Student: The target is a SiaC family regulatory phosphoprotein domain-containing protein from Bacteroidia.

Target sequence: MEALKILANESNPAVYFDCKHERFEIRGNSMPENARAFYEPIIAWLDNYADDPCPKTEMIFQMNLLNTSSTKLFIDIFKKINKIVDTGNSEVNVIWYYNYGDDDIWEVGVEFKDFCKSSFELIPIND

Starting minibinder: MDVKGFTAEDLALFIRLLVLKVPKEAQKDMNKLLKEIAKAQKKLGKKKLPKRVQKRYLKRAAKIMKKHGVDSEQISQLEEVLLAAN

Computed backbone of the complex, before any changes:
Amino acid sequence: MEALKILANESNPAVYFDCKHERFEIRGNSMPENARAFYEPIIAWLDNYADDPCPKTEMIFQMNLLNTSSTKLFIDIFKKINKIVDTGNSEVNVIWYYNYGDDDIWEVGVEFKDFCKSSFELIPIND
Amino acid sequence: MDVKGFTAEDLALFIRLLVLKVPKEAQKDMNKLLKEIAKAQKKLGKKKLPKRVQKRYLKRAAKIMKKHGVDSEQISQLEEVLLAAN
Repeated sequence: MEALKILANESNPAVYFDCKHERFEIRGNSMPENARAFYEPIIAWLDNYADDPCPKTEMIFQMNLLNTSSTKLFIDIFKKINKIVDTGNSEVNVIWYYNYGDDDIWEVGVEFKDFCKSSFELIPIND
Repeated sequence: MDVKGFTAEDLALFIRLLVLKVPKEAQKDMNKLLKEIAKAQKKLGKKKLPKRVQKRYLKRAAKIMKKHGVDSEQISQLEEVLLAAN
């Protein structure tokens, strides 16, 4: 399965999903003008990945900002992560980074931890 | 991904995430809305909410946000989610 690579900009996060190198990450700001259009290929990639996943999937989130429309699409992303867990064919772990003292990103991570079926680590970044 | 709507669980999660971004006065009204969604979740289990019901809950969330002076950009984003539920 080909890797998914999206470069970050001011409005959109970087996305790098690569089974071969065991790297699955979304990092940066998420305030796309069209959240559905930005996230649709990401969700489709995860949907296809669930059919034949790698033995280990460590999904890393390091968000600086997540607007309301992106939050809806993150629910859809975590539903696909839960689908991957349900296959039983991949050991799934989520790592959710948050900047120390950033309660907003931390609280979002807490809510997704409760929703996600995989192991899920909330990790502070000290800067 | 062909599913455009919310289950009751998905909608409850979305509303809980909105609660994080609104003033405390709006949080009381949002929590009442969450209690209603929880009752619907018990009745429906894993079934999806009818589109009319989803729209009603999202419109109530938007009305609560407007009542309490929530930023218009955030309300606009919620309305974008509401339009996508069609």

Tutor: Every structure and outcome here is a computer prediction, with no laboratory measurement behind it.

Student: The first trial gives the binder tyrosine in place of Phe6, valine in place of Leu13 and tyrosine in place of Val81. What happens?

Tutor: Predicted affinity falls far below the start, which remains the running best. Originally, Leu13 in the binder's first helix rests against target Ile75, Glu111, Phe112 and Phe115, while Phe6 and Val81 touch target Lys72. Valine may be too short for that largely hydrophobic patch, but the variant has no reliable placement, and any of these replacements could be responsible.

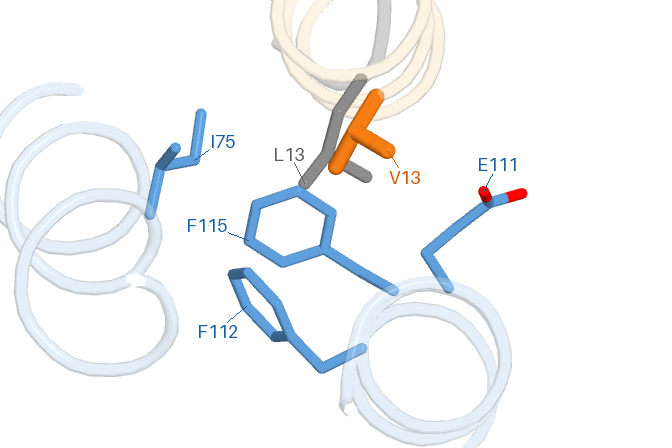
Valine in place of Leu13 near target Ile75, Glu111, Phe112 and Phe115, with old side chains gray, new ones orange and target residues blue. Throughout, dashed lines are the polar contacts of just the one model drawn; the text counts only contacts that most of the models share.

Student: What about leucine in place of Phe6, arginine in place of Asp10, alanine in place of Leu20 and lysine in place of Leu78?

Tutor: It scores far below the start. Binder Asp10 forms a salt bridge with target Lys79, whereas Arg10 pairs with target Glu107 and Glu111 in a different binding pose. Leu6 has no stable contact, Ala20 trades target Glu107 and Val108 for Phe115, and Lys78 pairs with target Glu111 and Asp114. New salt bridges need not mean a better interface.

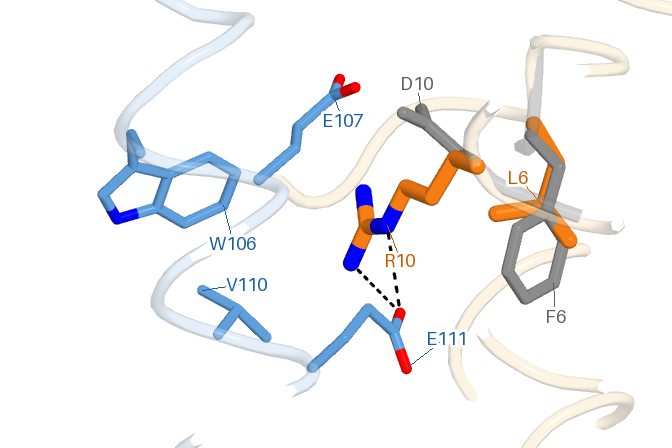
Arginine in place of Asp10 and leucine in place of Phe6, with target Trp106, Glu107, Val110 and Glu111.

Student: And leucine in place of Phe14, methionine in place of both Arg16 and Leu20, and aspartate in place of Gln77?

Tutor: Predicted affinity is much lower. In the start, Phe14 lies against target Thr68, Lys72 and Ile75, Arg16 pairs with target Glu111, and Gln77, in the fourth helix, hydrogen bonds to the backbone of target Thr68 and Ser69. Methionine lacks arginine's charge, and aspartate lacks glutamine's reach and hydrogen bond donor. With the variant's position uncertain, though, the cause stays open.

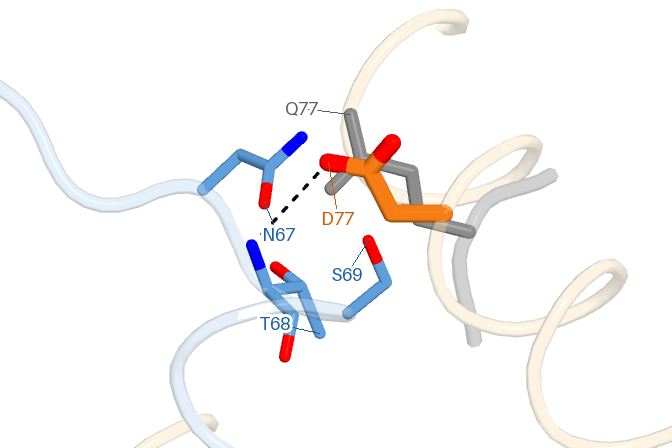
Aspartate in place of Gln77, with target Asn67, Thr68 and Ser69.

Student: How does aspartate in place of Glu80 fare alone?

Tutor: Predicted affinity is essentially unchanged, so the start stays. Binder Glu80 only grazes target Ser69, and the shorter aspartate makes no lasting contact. There is probably little to lose here.

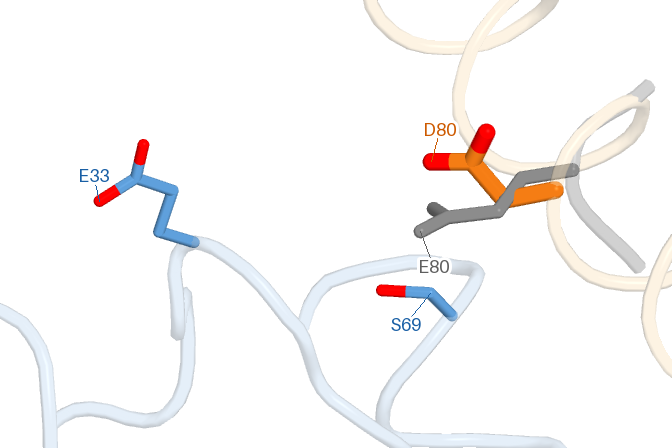
Aspartate in place of Glu80, with target Glu33 and Ser69.

Student: Take leucine in place of Val3, glutamate in place of Asp10 and valine in place of Ala62.

Tutor: Predicted affinity rises, and this becomes the running best. Val3, in the binder's opening loop, has no stable contact, but Leu3 reaches target Glu40, Ile43 and Asp76, and its backbone hydrogen bonds to target Lys72. Glu10 keeps the contacts with target Ile75 and Lys79, salt bridge included, and adds Phe115. Binder Met1 gains target Ala44, while position 62 stays off the interface. The longer side chains at 3 and 10 plausibly help, though neither is tested alone.

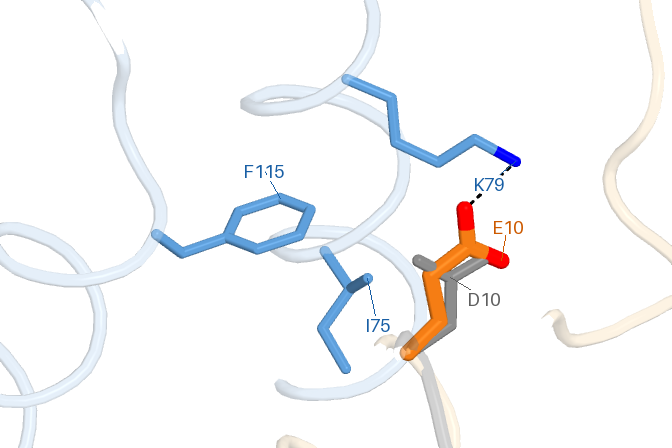
Glutamate in place of Asp10, with target Ile75, Lys79 and Phe115.

Student: What does glycine in place of Lys4 do?

Tutor: It scores above the running best and takes over. Binder Lys4 sits near target Arg36, positive beside positive. Glycine merely brushes target Lys72, and neighboring Leu3 now also touches target Leu73. Relief of the repulsion is a likely reason, and a more flexible loop may contribute.

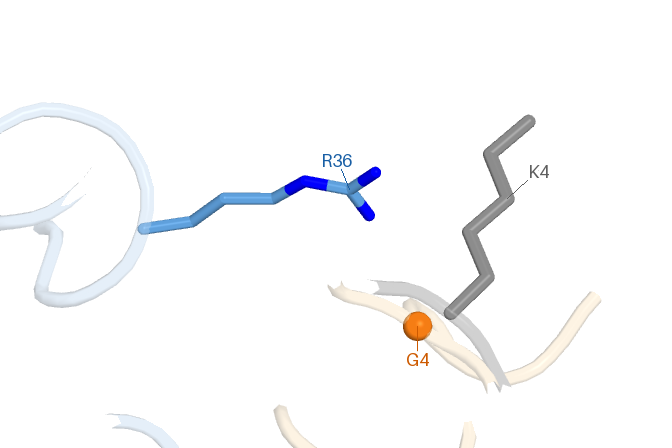
Glycine in place of Lys4, with target Arg36.

Student: Now tyrosine in place of Glu10, arginine in place of Leu20 and glutamate in place of Lys46?

Tutor: Predicted affinity drops steeply, and no dependable pose emerges. Tyrosine cannot reproduce Glu10's salt bridge to target Lys79, and arginine brings charge to where Leu20 meets target Glu107 and hydrophobic Val108. Binder Lys46 lies near the like-charged target Lys117, but any benefit from reversing its charge is hidden in this combination.

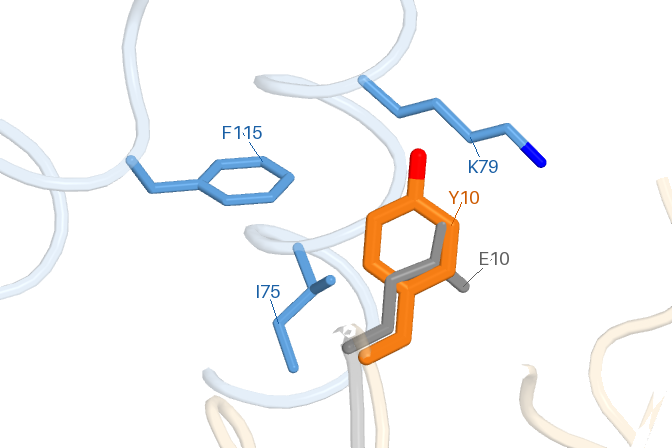
Tyrosine in place of Glu10, with target Ile75, Lys79 and Phe115.

Student: What about leucine in place of Phe14 by itself?

Tutor: That scores far below the running best. The ring spans target Thr68, Lys72 and Ile75, while leucine holds only Ile75. Binder Leu3 also loses target Leu73, although Met1 picks up target Glu40. This isolated replacement suggests that the site needs a broad side chain, and that being hydrophobic is not enough.

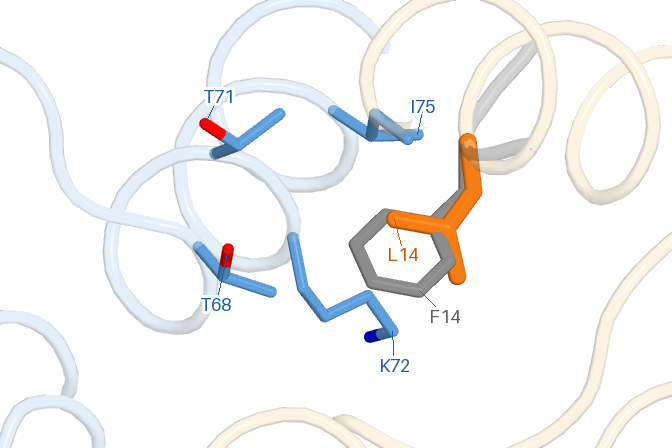
Leucine in place of Phe14, with target Thr68, Thr71, Lys72 and Ile75.

Student: Suppose we put glycine in place of Arg16, valine in place of Leu17, glutamate in place of Gln77 and glutamine in place of Glu80.

Tutor: Predicted affinity is lower. Gly16 gives up the salt bridge to target Glu111. Val17 keeps target Thr71 and Glu111 but loses the hydrophobic Ile75, Val108 and Phe112. Glu77 gains a hydrogen bond to target Asn67 and loses the one to Ser69's backbone, while position 80 remains peripheral. The lost packing and charge pairing could both contribute.

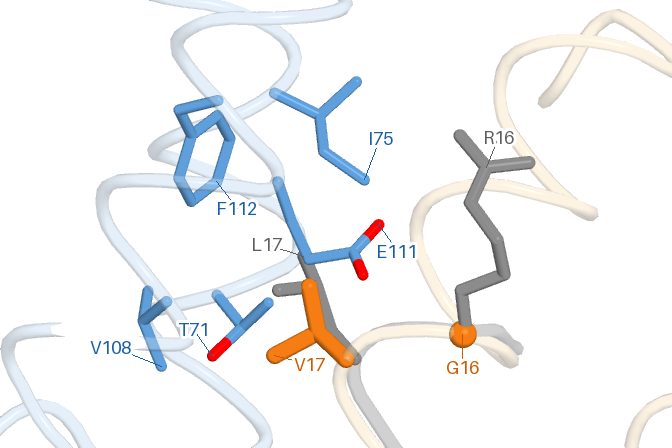
Valine in place of Leu17 and glycine in place of Arg16, with target Thr71, Ile75, Val108, Glu111 and Phe112.

Student: And phenylalanine in place of Leu18?

Tutor: Predicted affinity falls sharply. Both side chains lie against target Thr68, but binder Gln77 loses its hydrogen bond to the backbone of target Ser69. Perhaps the bulky ring crowds this corner and disturbs Gln77.

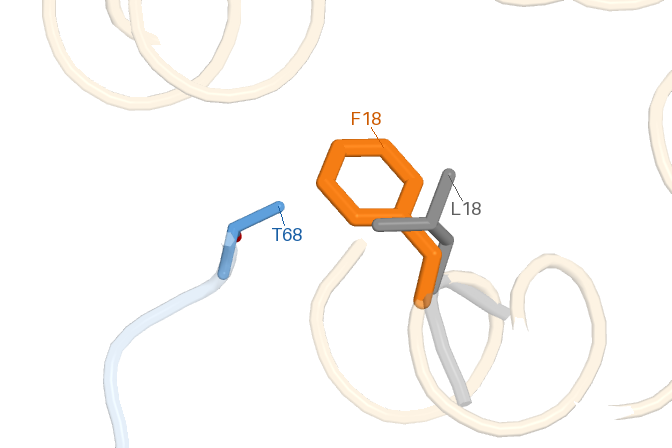
Phenylalanine in place of Leu18, with target Thr68.

Student: What follows from asparagine in place of Leu3, glutamate in place of Gly5, valine in place of Phe14 and serine in place of Lys21?

Tutor: The variant scores far below the running best, and the binder shifts on the target. Polar Asn3 loses all of leucine's contacts, Val14 retains only target Ile75, and Ser21 lacks Lys21's hydrogen bond to the backbone of target Leu66. Glu5 just skims target Lys79. Binder Asp2 gains a salt bridge to that lysine, but it apparently cannot offset the losses.

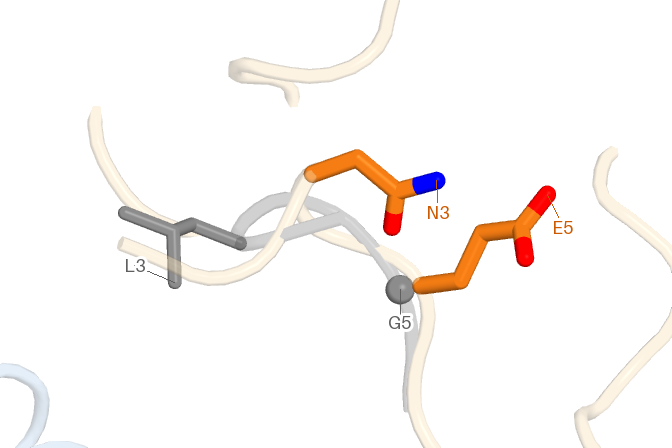
Asparagine in place of Leu3 and glutamate in place of Gly5.

Student: How about phenylalanine in place of Leu3, alanine in place of Leu13, valine in place of Leu17 and leucine in place of Glu80?

Tutor: Predicted affinity is far lower, with no trustworthy pose. Leu13 and Leu17 both cover target Ile75 and Phe112, so shortening them together probably strips the central hydrophobic contact. The effects of the replacements at 3 and 80 cannot be separated from that.

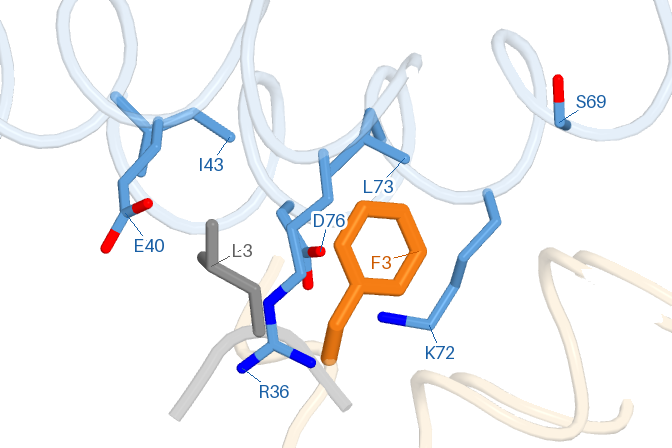
Phenylalanine in place of Leu3, with target Arg36, Glu40, Ile43, Ser69, Lys72, Leu73 and Asp76.

Student: And lysine in place of Arg52?

Tutor: It scores about level with the running best, which stays. This position in the binder's third helix keeps its positive charge, and neither side chain engages the target.

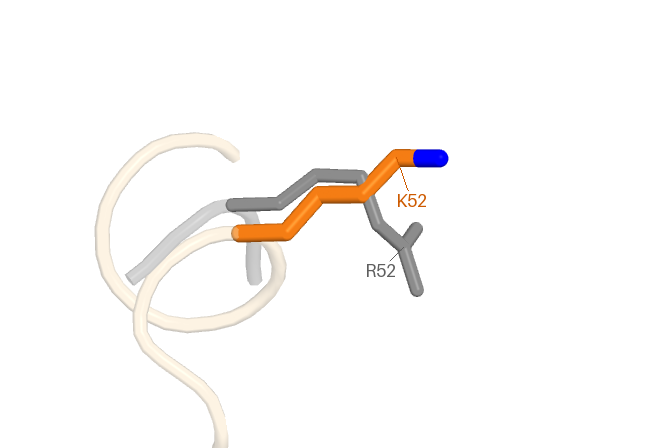
Lysine in place of Arg52.

Student: What happens with asparagine in place of Leu78?

Tutor: Predicted affinity falls a long way. Either residue only grazes target Thr68, and target Glu40 simply passes from binder Leu3 to Met1, so the contacts do not explain it. Leucine might support the binder's own fold, but that is conjecture.

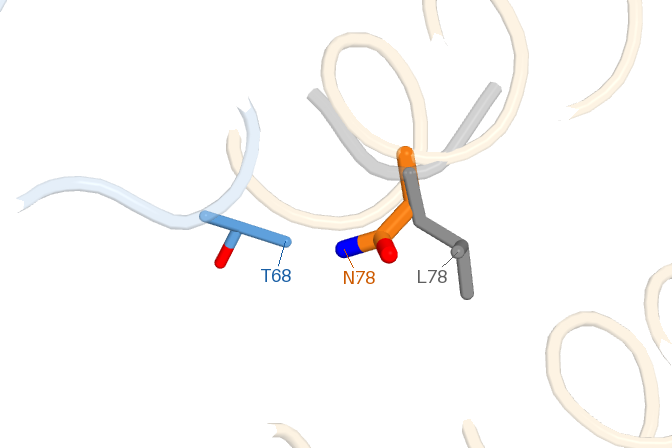
Asparagine in place of Leu78, with target Thr68.

Student: What about serine in place of Gly5, valine in place of Leu18, methionine in place of Gln74 and isoleucine in place of Val81?

Tutor: Predicted affinity is higher, making this the running best. Ile81 keeps the contact with target Lys72, Ser5 brushes target Lys79, and Val18 and Met74 only skim target Thr68. Binder Gln77 adds a hydrogen bond to target Ser69, although Leu3 loses target Leu73 and Leu17 loses target Thr71. A smaller residue at 18 may let Gln77 settle, which fits the phenylalanine result, but no single replacement can take the credit.

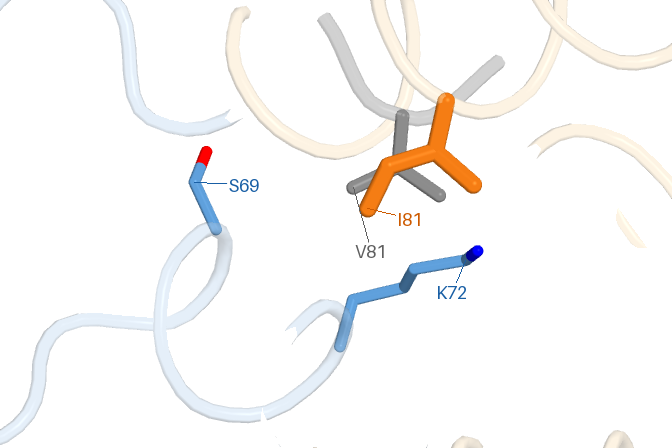
Isoleucine in place of Val81, with target Ser69 and Lys72.

Student: And valine in place of Ser5, serine in place of Glu10, glutamate in place of Leu17 and phenylalanine in place of Leu20?

Tutor: That scores far below the running best and cannot be placed with confidence. Serine cannot form the salt bridge to target Lys79. Glutamate at 17 would put a negative charge among target Ile75, Val108 and Phe112, next to the acidic Glu111. Either could be costly, and the other replacements remain unresolved.

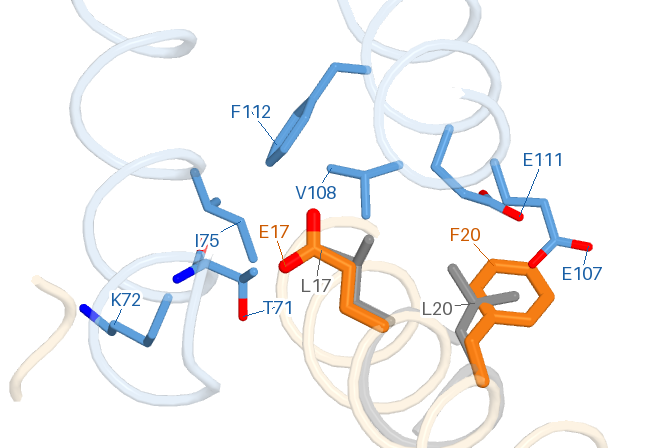
Glutamate in place of Leu17 and phenylalanine in place of Leu20, with target Thr71, Lys72, Ile75, Glu107, Val108, Glu111 and Phe112.

Student: Which design comes out best overall?

Tutor: The one carrying Leu3, Gly4, Ser5, Glu10, Val18, Val62, Met74 and Ile81. Its predicted affinity is far higher than the start's, and its interface is modelled with confidence.

Final sequence: MDLGSFTAEELALFIRLVVLKVPKEAQKDMNKLLKEIAKAQKKLGKKKLPKRVQKRYLKRAVKIMKKHGVDSEMISQLEEILLAAN

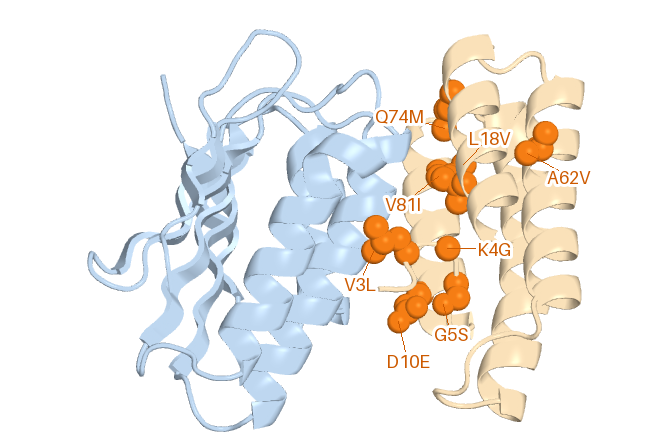
The whole final complex, with the target pale blue, the binder pale orange and side chains that differ from the start as orange spheres.

Student: So what does this target want from a binder?

Tutor: The predictions favor a helix laying Leu13, Leu17 and Leu20 across target Ile75, Val108, Phe112 and Phe115, with a broad ring at 14 covering target Thr68, Lys72 and Ile75. Around that core, they favor an acidic residue at 10 for target Lys79, Arg16 for target Glu111, and hydrogen bond donors at 21 and 77 for the target backbone from Leu66 to Ser69. Leucine at 3 extends the interface to target Ile43. Most of these preferences come from combined replacements, so they are tentative.

Single replacements give the clearest warnings: avoid lysine at 4 beside target Arg36, leucine at 14, a bulky ring at 18 and asparagine at 78. Shortened or charged side chains at the core leucines also look unfavorable, while positions 52 and 80 tolerate conservative replacements.